The target is the bacterial ribosomal RNA large subunit methyltransferase H.

Target sequence: MKEFHLITVGKLKDKHLEAIEADYLKRIKNPKLILHEVKASADHPETEAKNVIKKVETLSSDSKMILLTEFGTEYDSQKFSRWLSTEIQNHCLIFVVCGAQGPSSALKEKAHFQLSLSALTLPHKLARILLVEQLYRAQTIREGHPYHN

Starting binder sequence: GDEERAEIRRAFEEVRAEFERSVAELEELLEDEGEEARAARERKIRGAKEVFASAERIVEHFLELLSDDESAREFIRFLRDFGEWLEEALSQ

A model of the two together, with the target as the first chain:
């Protein structure tokens, strides 16, 4: 079984959203999702990208980087669960959620896959919380847990 | 407590009602558009439904975690901001 990671740029800075995120992270267990926060650098987006890339490389030399973008591949919950189940067994997965500036060209070039949560342009804090919920939902679909209904 | 949970549920029901109205309006417009525009609108509706379903589960989780009145008021503000964002996104 491979590793399962989430890299986020910056902090949520909202104790309620942090509590919700922490609760979902606790529920994601097979495999466990490990969160890594990279410092935001609002004035230096290229530095942010470089720090994310360094973090990806530190976590694994054999990983699949999945970048959240608004124009990435969209899945409904059932397709997302099937796709995720296959990817987890074959790869060390590292999801990346960028900060308010969105993904840079450098990150898009480095990503092995671009995922979109919806055709809507999502605020970055919302995208972060929605991703962890969707990852938990995918687990419950795989396991037959009633949460996903 | 119970009053705060009820306020959160009511705030979310307001978001749901506006979401359902917005979706219904968009679905009525599908008949007046060409095939490409209809497909784009259908993708937007589908994406919005997935986002809303996630938001619904997030609300249920927050209700389990709720500890005080300040937390409830802050979360209600978040829900209203989410509703405003969703309405704007669907109208584009």
């Amino acid at each position: 079984m491979k590793e399962f990671h989430l890299i986020t740029v910056g902090k949520l800075k909202d104790k309620h959203l942090e509590a919700i995120e922490a609760d979902y992270l606790k529920r994601i267990k097979n495999p466990k999702l490990i969160l890594h926060e990279v410092k935001a650098s609002a004035d230096h987006p290229e530095t942010e990208a470089k720090n994310v890339i360094k973090k990806v490389e530190t976590l694994s030399s054999d990983s699949k980087m999945i970048l959240l973008t608004e124009f990435g591949t969209e899945y409904d919950s059932q397709k997302f669960s099937r796709w995720l189940s296959t990817e987890i067994q074959n790869h060390c997965l590292i999801f990346v959620v960028c900060g308010a500036q969105g993904p840079s060209s450098a990150l898009k070039e480095k990503a092995h896959f671009q995922l979109s949560l919806s055709a809507l342009t999502l605020p970055h804090k919302l995208a972060r919380i929605l991703l962890v919920e969707q990852l938990y939902r995918a687990q419950t679909i795989r396991e037959g847990h009633p949460y996903h209904n | 407590g119970d009053e705060e949970r009820a306020e959160i549920r009511r705030a979310f029901e307001e978001v749901r009602a506006e979401f359902e109205r917005s979706v219904a309006e968009l679905e009525e417009l599908l008949e007046d558009e060409g095939e490409e525009a209809r497909a784009a609108r259908e993708r937007k509706i589908r994406g919005a439904k997935e986002v809303f379903a996630s938001a619904e589960r997030i609300v249920e989780h927050f209700l389990e975690l709720l500890s005080d009145d300040e937390s409830a008021r802050e979360f209600i503000r978040f829900l209203r901001d989410f509703g405003e964002w969703l309405e704007e996104a669907l109208s584009q």

All structures and outcomes here come from computational prediction, not measurement, and real binding may differ.

## Positions 47 and 55

Binder G47 grazes the target's S118, and A55 grazes its L130. With the starting binder as the reference, what follows from G to S at position 47 and A to D at position 55?

The modelled interface deteriorates. S47 lies against target S118 and A119, hydrogen-bonding to E74 and the A119 backbone, while D55 stays at the edge of L130. A charge beside that leucine may cost more than the new bonds repay, though the two effects cannot be separated.

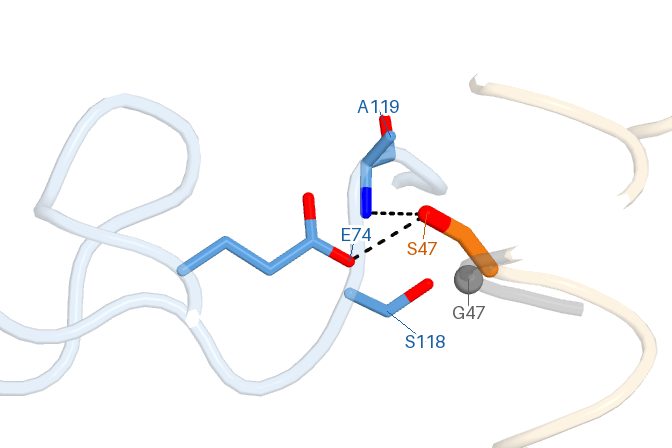
G to S at position 47 near target E74, S118 and A119, with the old side chain gray, the new one orange and target residues blue. Dashes in these pictures mark polar contacts in a single prediction; the text counts only contacts that most of the models share.

## Positions 35 and 65

Binder E35 has no lasting target contact, whereas L65 rests on target I20 and D23. How does a mutant with E to P at position 35 and L to I at position 65 fare?

The pair is predicted to be helpful and enters the reference. I65 keeps the leucine's partners and adds target A19, while P35 stays clear. Isoleucine's branching may fit this helical surface better, but proline could contribute through the binder's fold.

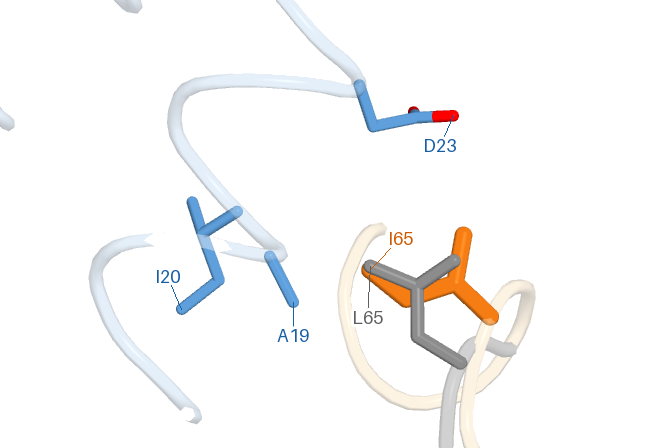
L to I at position 65, with target A19, I20 and D23.

## Position 47

Binder G47 sits just within reach of target S118 and A119. What does G to K at position 47 do?

It is predicted to be very harmful. The lysine meets target L117 and hydrogen-bonds to the backbones of Y75 and L117, but binder R43 loses target A119 and I58 loses I20. A long side chain here probably disturbs how the helix sits.

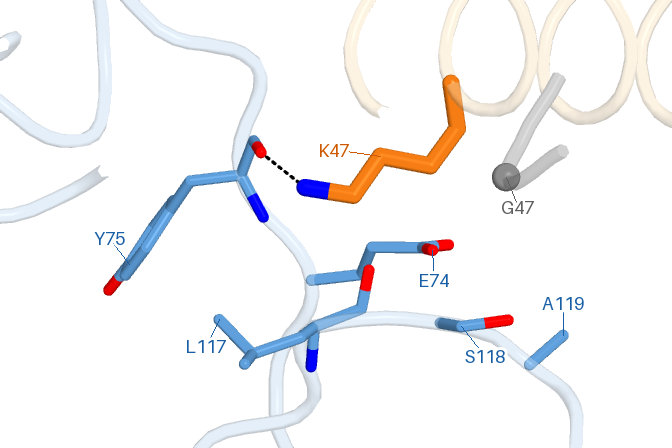
G to K at position 47, with target E74, Y75, L117, S118 and A119.

## Positions 51 and 75

Binder V51 leans on target L130, and F75 on target I20. What happens with V to K at position 51 and F to L at position 75?

The modelled interface deteriorates sharply, and the binder can no longer be placed reliably. Burying a charge among target leucines is a plausible cause, although the smaller side chain at 75 may also matter.

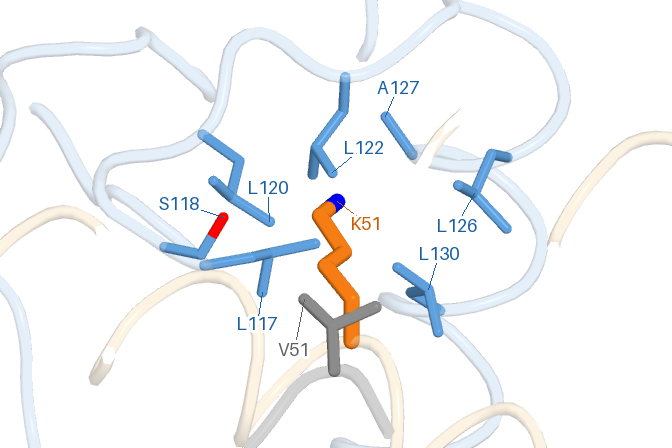
V to K at position 51, overlaid on the earlier pose, near target L120, L122, L126 and L130.

## Positions 78 and 85

Binder F78 touches target H16 and L17, and W85 covers L120, L122, P123 and L126. What is the effect of F to Y at position 78 with W to Y at position 85?

Together they are predicted to be harmful. Y78 keeps only L17. Y85 holds P123 and L126 and bonds to the T121 backbone, but loses L120 and L122. Reduced hydrophobic coverage at either site could be responsible.

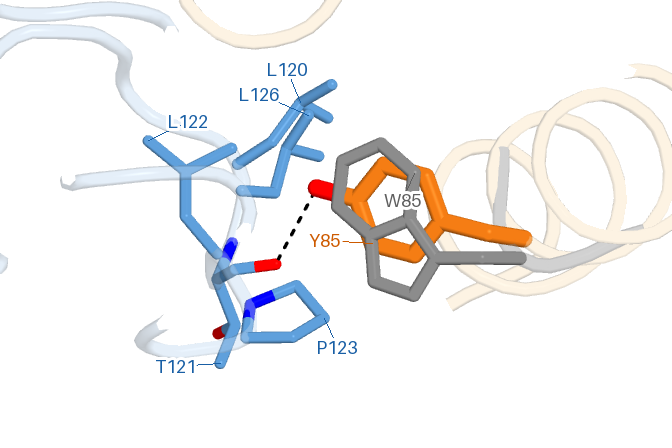
W to Y at position 85, with target L120, T121, L122, P123 and L126.

## Position 86

Binder L86 only skims target L120. How does L to F at position 86 compare?

The modelled interface deteriorates, even though F86 settles against L120. The contacts do not explain this; the ring might crowd the binder's own helices.

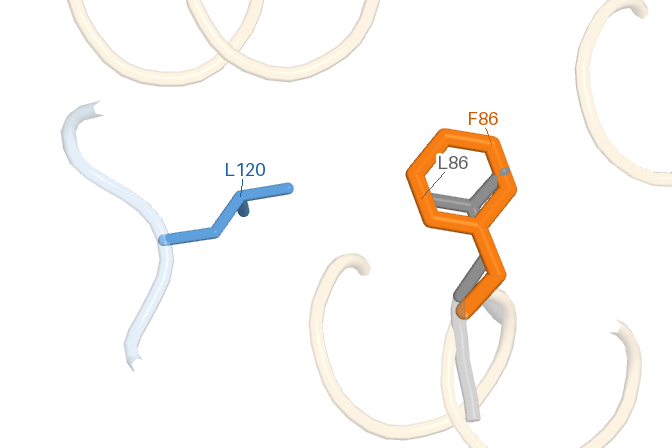
L to F at position 86, beside target L120.

## Position 54

Binder S54 hydrogen-bonds to target E133. What comes of S to N at position 54?

This mutation is predicted to be strongly harmful. N54 touches target L130 and bonds to Q134 and R137 instead, while binder R57 stops resting on E133. The site seems to suit a small hydroxyl side chain that can reach E133.

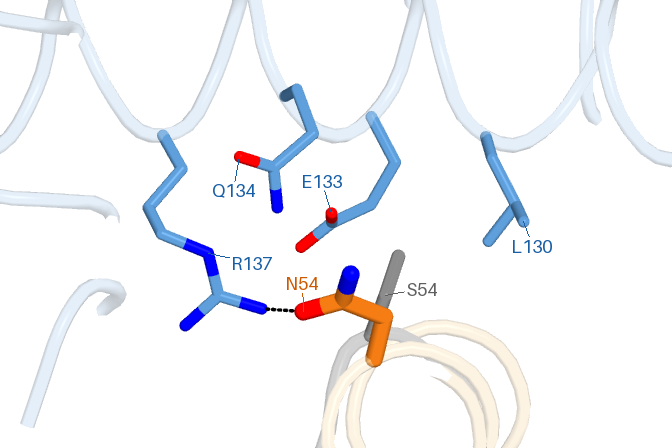
S to N at position 54, with target L130, E133, Q134 and R137.

## Positions 64 and 65

Binder E64 forms a salt bridge with target R27, and I65 contacts A19, I20 and D23. What do E to Y at position 64 and I to V at position 65 bring?

The modelled interface deteriorates greatly. Neither new residue stays in touch with the target. Tyrosine lacks the charge to pair with R27, and valine is probably too short.

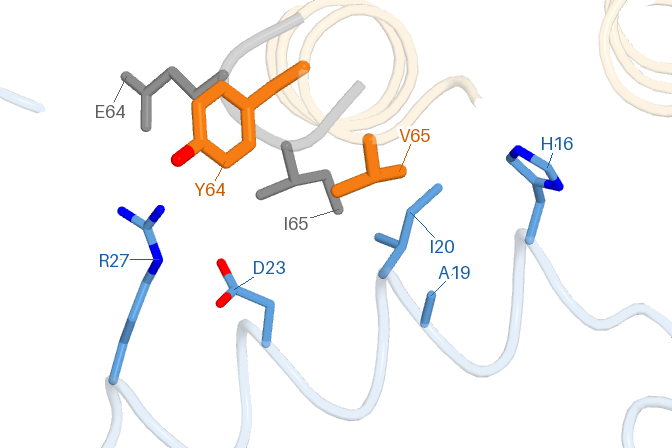
E to Y at position 64 and I to V at position 65, with target A19, I20, D23 and R27.

## Positions 48 and 64

Binder A48 brushes target L120, and E64 pairs with R27. What if A to S at position 48 accompanies E to Y at position 64?

The combination is predicted to be harmful. Neither S48 nor Y64 holds a target contact. Both mutants carrying Y64 lose the salt bridge and fall behind, which suggests that it matters, though neither tests it alone.

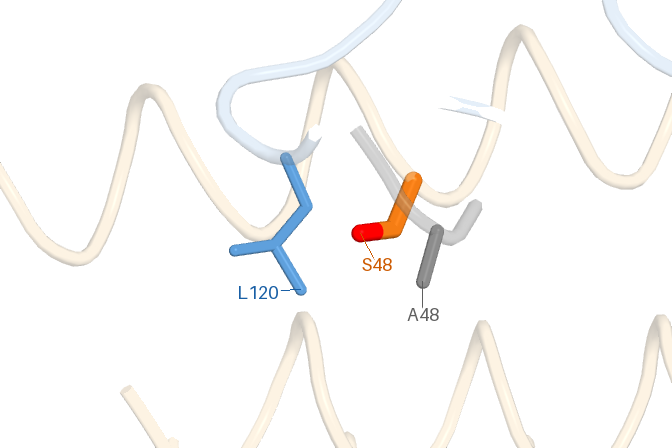
A to S at position 48, near target L120.

## Positions 43 and 86

Binder R43 makes a salt bridge to target E74 and lies on A119, while L86 lightly touches L120. How do R to L at position 43 and L to P at position 86 turn out?

The modelled interface deteriorates badly, and the binder shifts. L43 hardly reaches target E74, P86 is out of contact, and binder I58 leaves target I20 and E133. The lost charge pair and a helix-distorting proline are both possible causes.

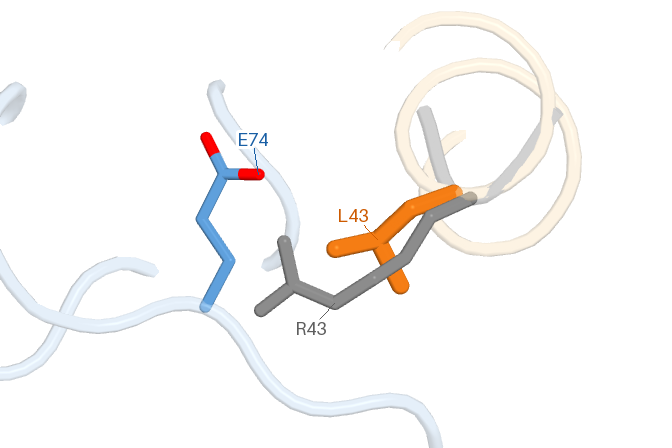
R to L at position 43, near target E74, with the old binder overlaid on the new pose.

## Position 82

Binder F82 sits against target L126. What does F to Q at position 82 change?

It is predicted to be severely harmful. Q82 makes no lasting contact, and the binder repositions, bringing its first helix onto target H16, P123 and L126. The phenylalanine likely provides a hydrophobic anchor that polar glutamine cannot.

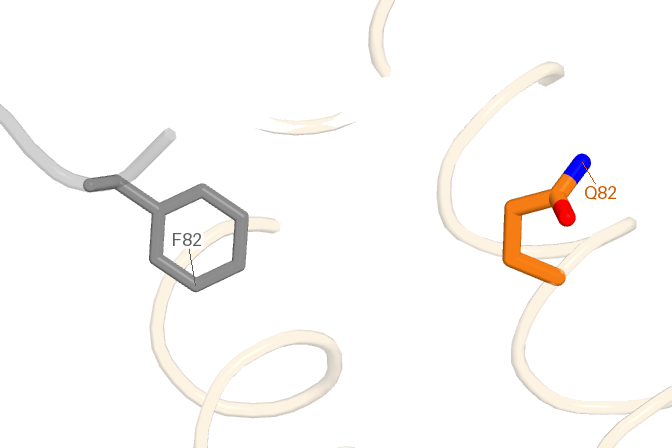
F to Q at position 82, with the old binder overlaid on the new pose and no target residue near enough to draw.

## Positions 61 and 69

Binder H61 hydrogen-bonds to target D23 and R27 and rests against Y24, while D69 is off the interface. What results from H to F at position 61 and D to E at position 69?

The modelled interface deteriorates steeply. F61 lies against D23, Y24 and R27 without hydrogen bonds, and E69 remains off the interface. The larger, rigid ring may fit poorly, but an effect of E69 cannot be excluded.

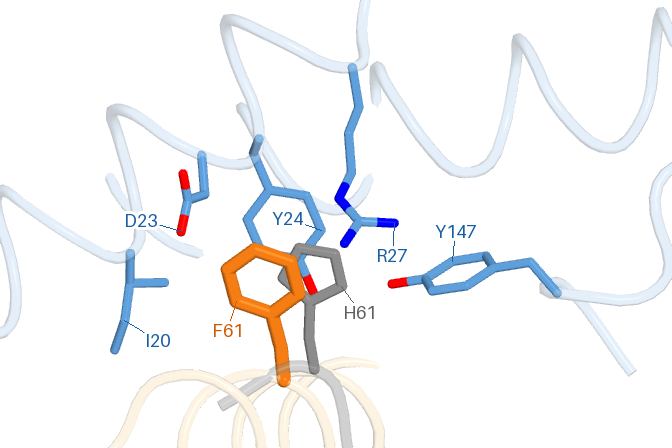
H to F at position 61, with target I20, D23, Y24 and R27.

## Position 58

Binder I58 nestles among target I20, Y24, I129 and E133. How is I to Q at position 58 received?

It is predicted to be highly harmful. Q58 keeps Y24 and E133 but loses both isoleucines, and binder V51 parts from target L130. Binder R57 gains a salt bridge to E133, apparently too little to offset a polar amide in this hydrophobic site.

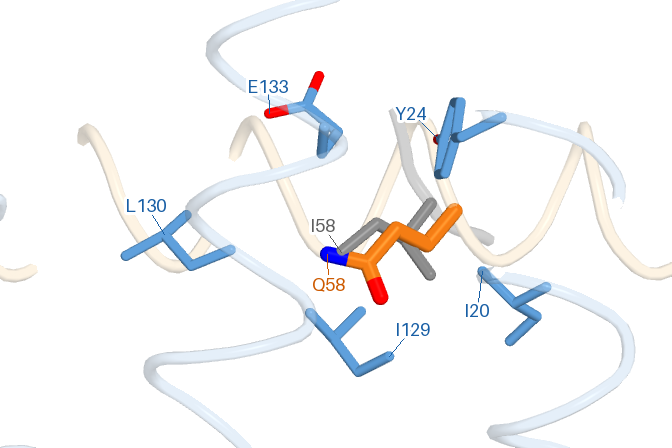
I to Q at position 58, with target I20, Y24, I129, L130 and E133.

## Position 55

Binder A55 makes no consistent target contact in the reference. What about A to M at position 55?

The modelled interface improves, and M55 joins the reference. It only grazes target L126, so contacts explain little. Methionine may fill nonpolar space between the binder's core and the target, consistent with the setback in the mutant carrying aspartate here.

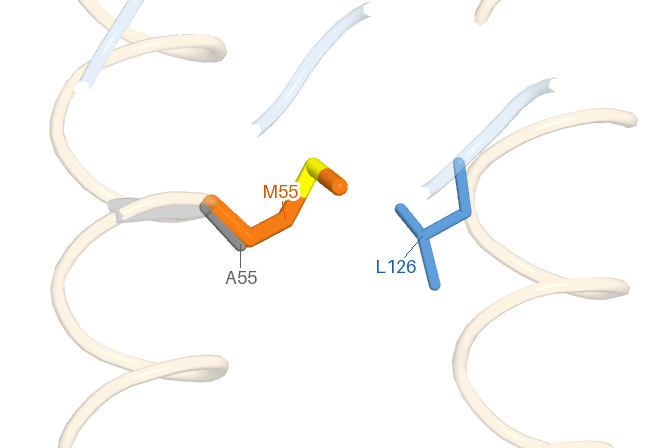
A to M at position 55, near target L126.

## Positions 61 and 89

Binder H61 hydrogen-bonds to target D23 and touches Y24 and R27, while A89 contacts L120. What follows from H to L at position 61 and A to E at position 89?

The pair is predicted to be helpful, and both mutations are kept. L61 gives up the hydrogen bond and R27 but lies against I20, D23 and Y24. E89 trades L120 for T121, bonding to its backbone. Leucine may fit toward I20 better than phenylalanine did, though the gain could come from either mutation.

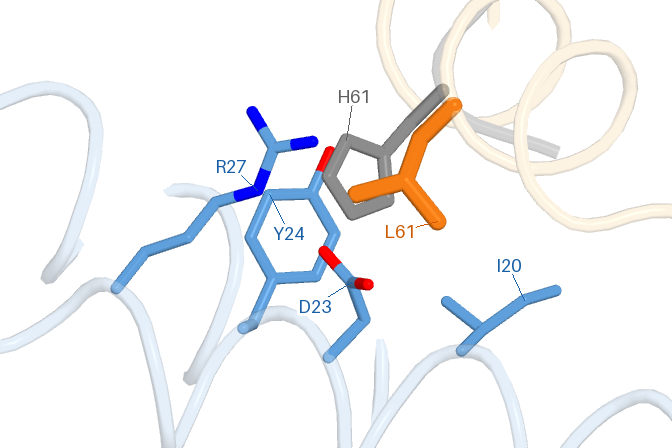
H to L at position 61, with target I20, D23, Y24 and R27.

## What the target asks of a binder

This last mutant is the best overall, with a confidently modelled interface predicted to be far better than the starting one. It carries P35, M55, L61, I65 and E89.

Final binder sequence: GDEERAEIRRAFEEVRAEFERSVAELEELLEDEGPEARAARERKIRGAKEVFASMERIVELFLEILSDDESAREFIRFLRDFGEWLEEELSQ

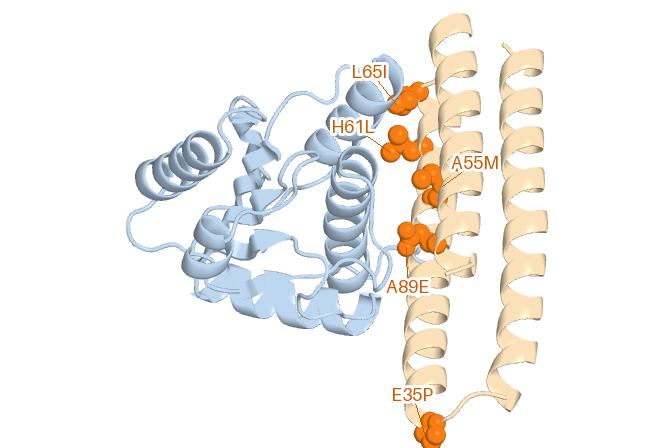
The final complex, with the target pale blue, the binder pale orange and side chains that differ from the start as orange spheres.

The predictions favor hydrophobic side chains over two target patches. Binder I58, L61, F62, I65, F75 and F78 cover the surface around target H16, L17, I20 and Y24, while V51, F82 and W85 cover the leucines from L120 to L130, with M55 alongside. Single mutations support I58, F82 and M55 most directly.

Among polar contacts, the predictions favor a small hydroxyl at binder position 54 for target E133. Less directly, they support binder R43 pairing with target E74, E64 with R27, and E89 reaching the T121 backbone.

They argue against polar or charged residues in the hydrophobic patches, and against extra bulk at binder positions 47, 54 and 86, where new contacts do not translate into a better modelled interface.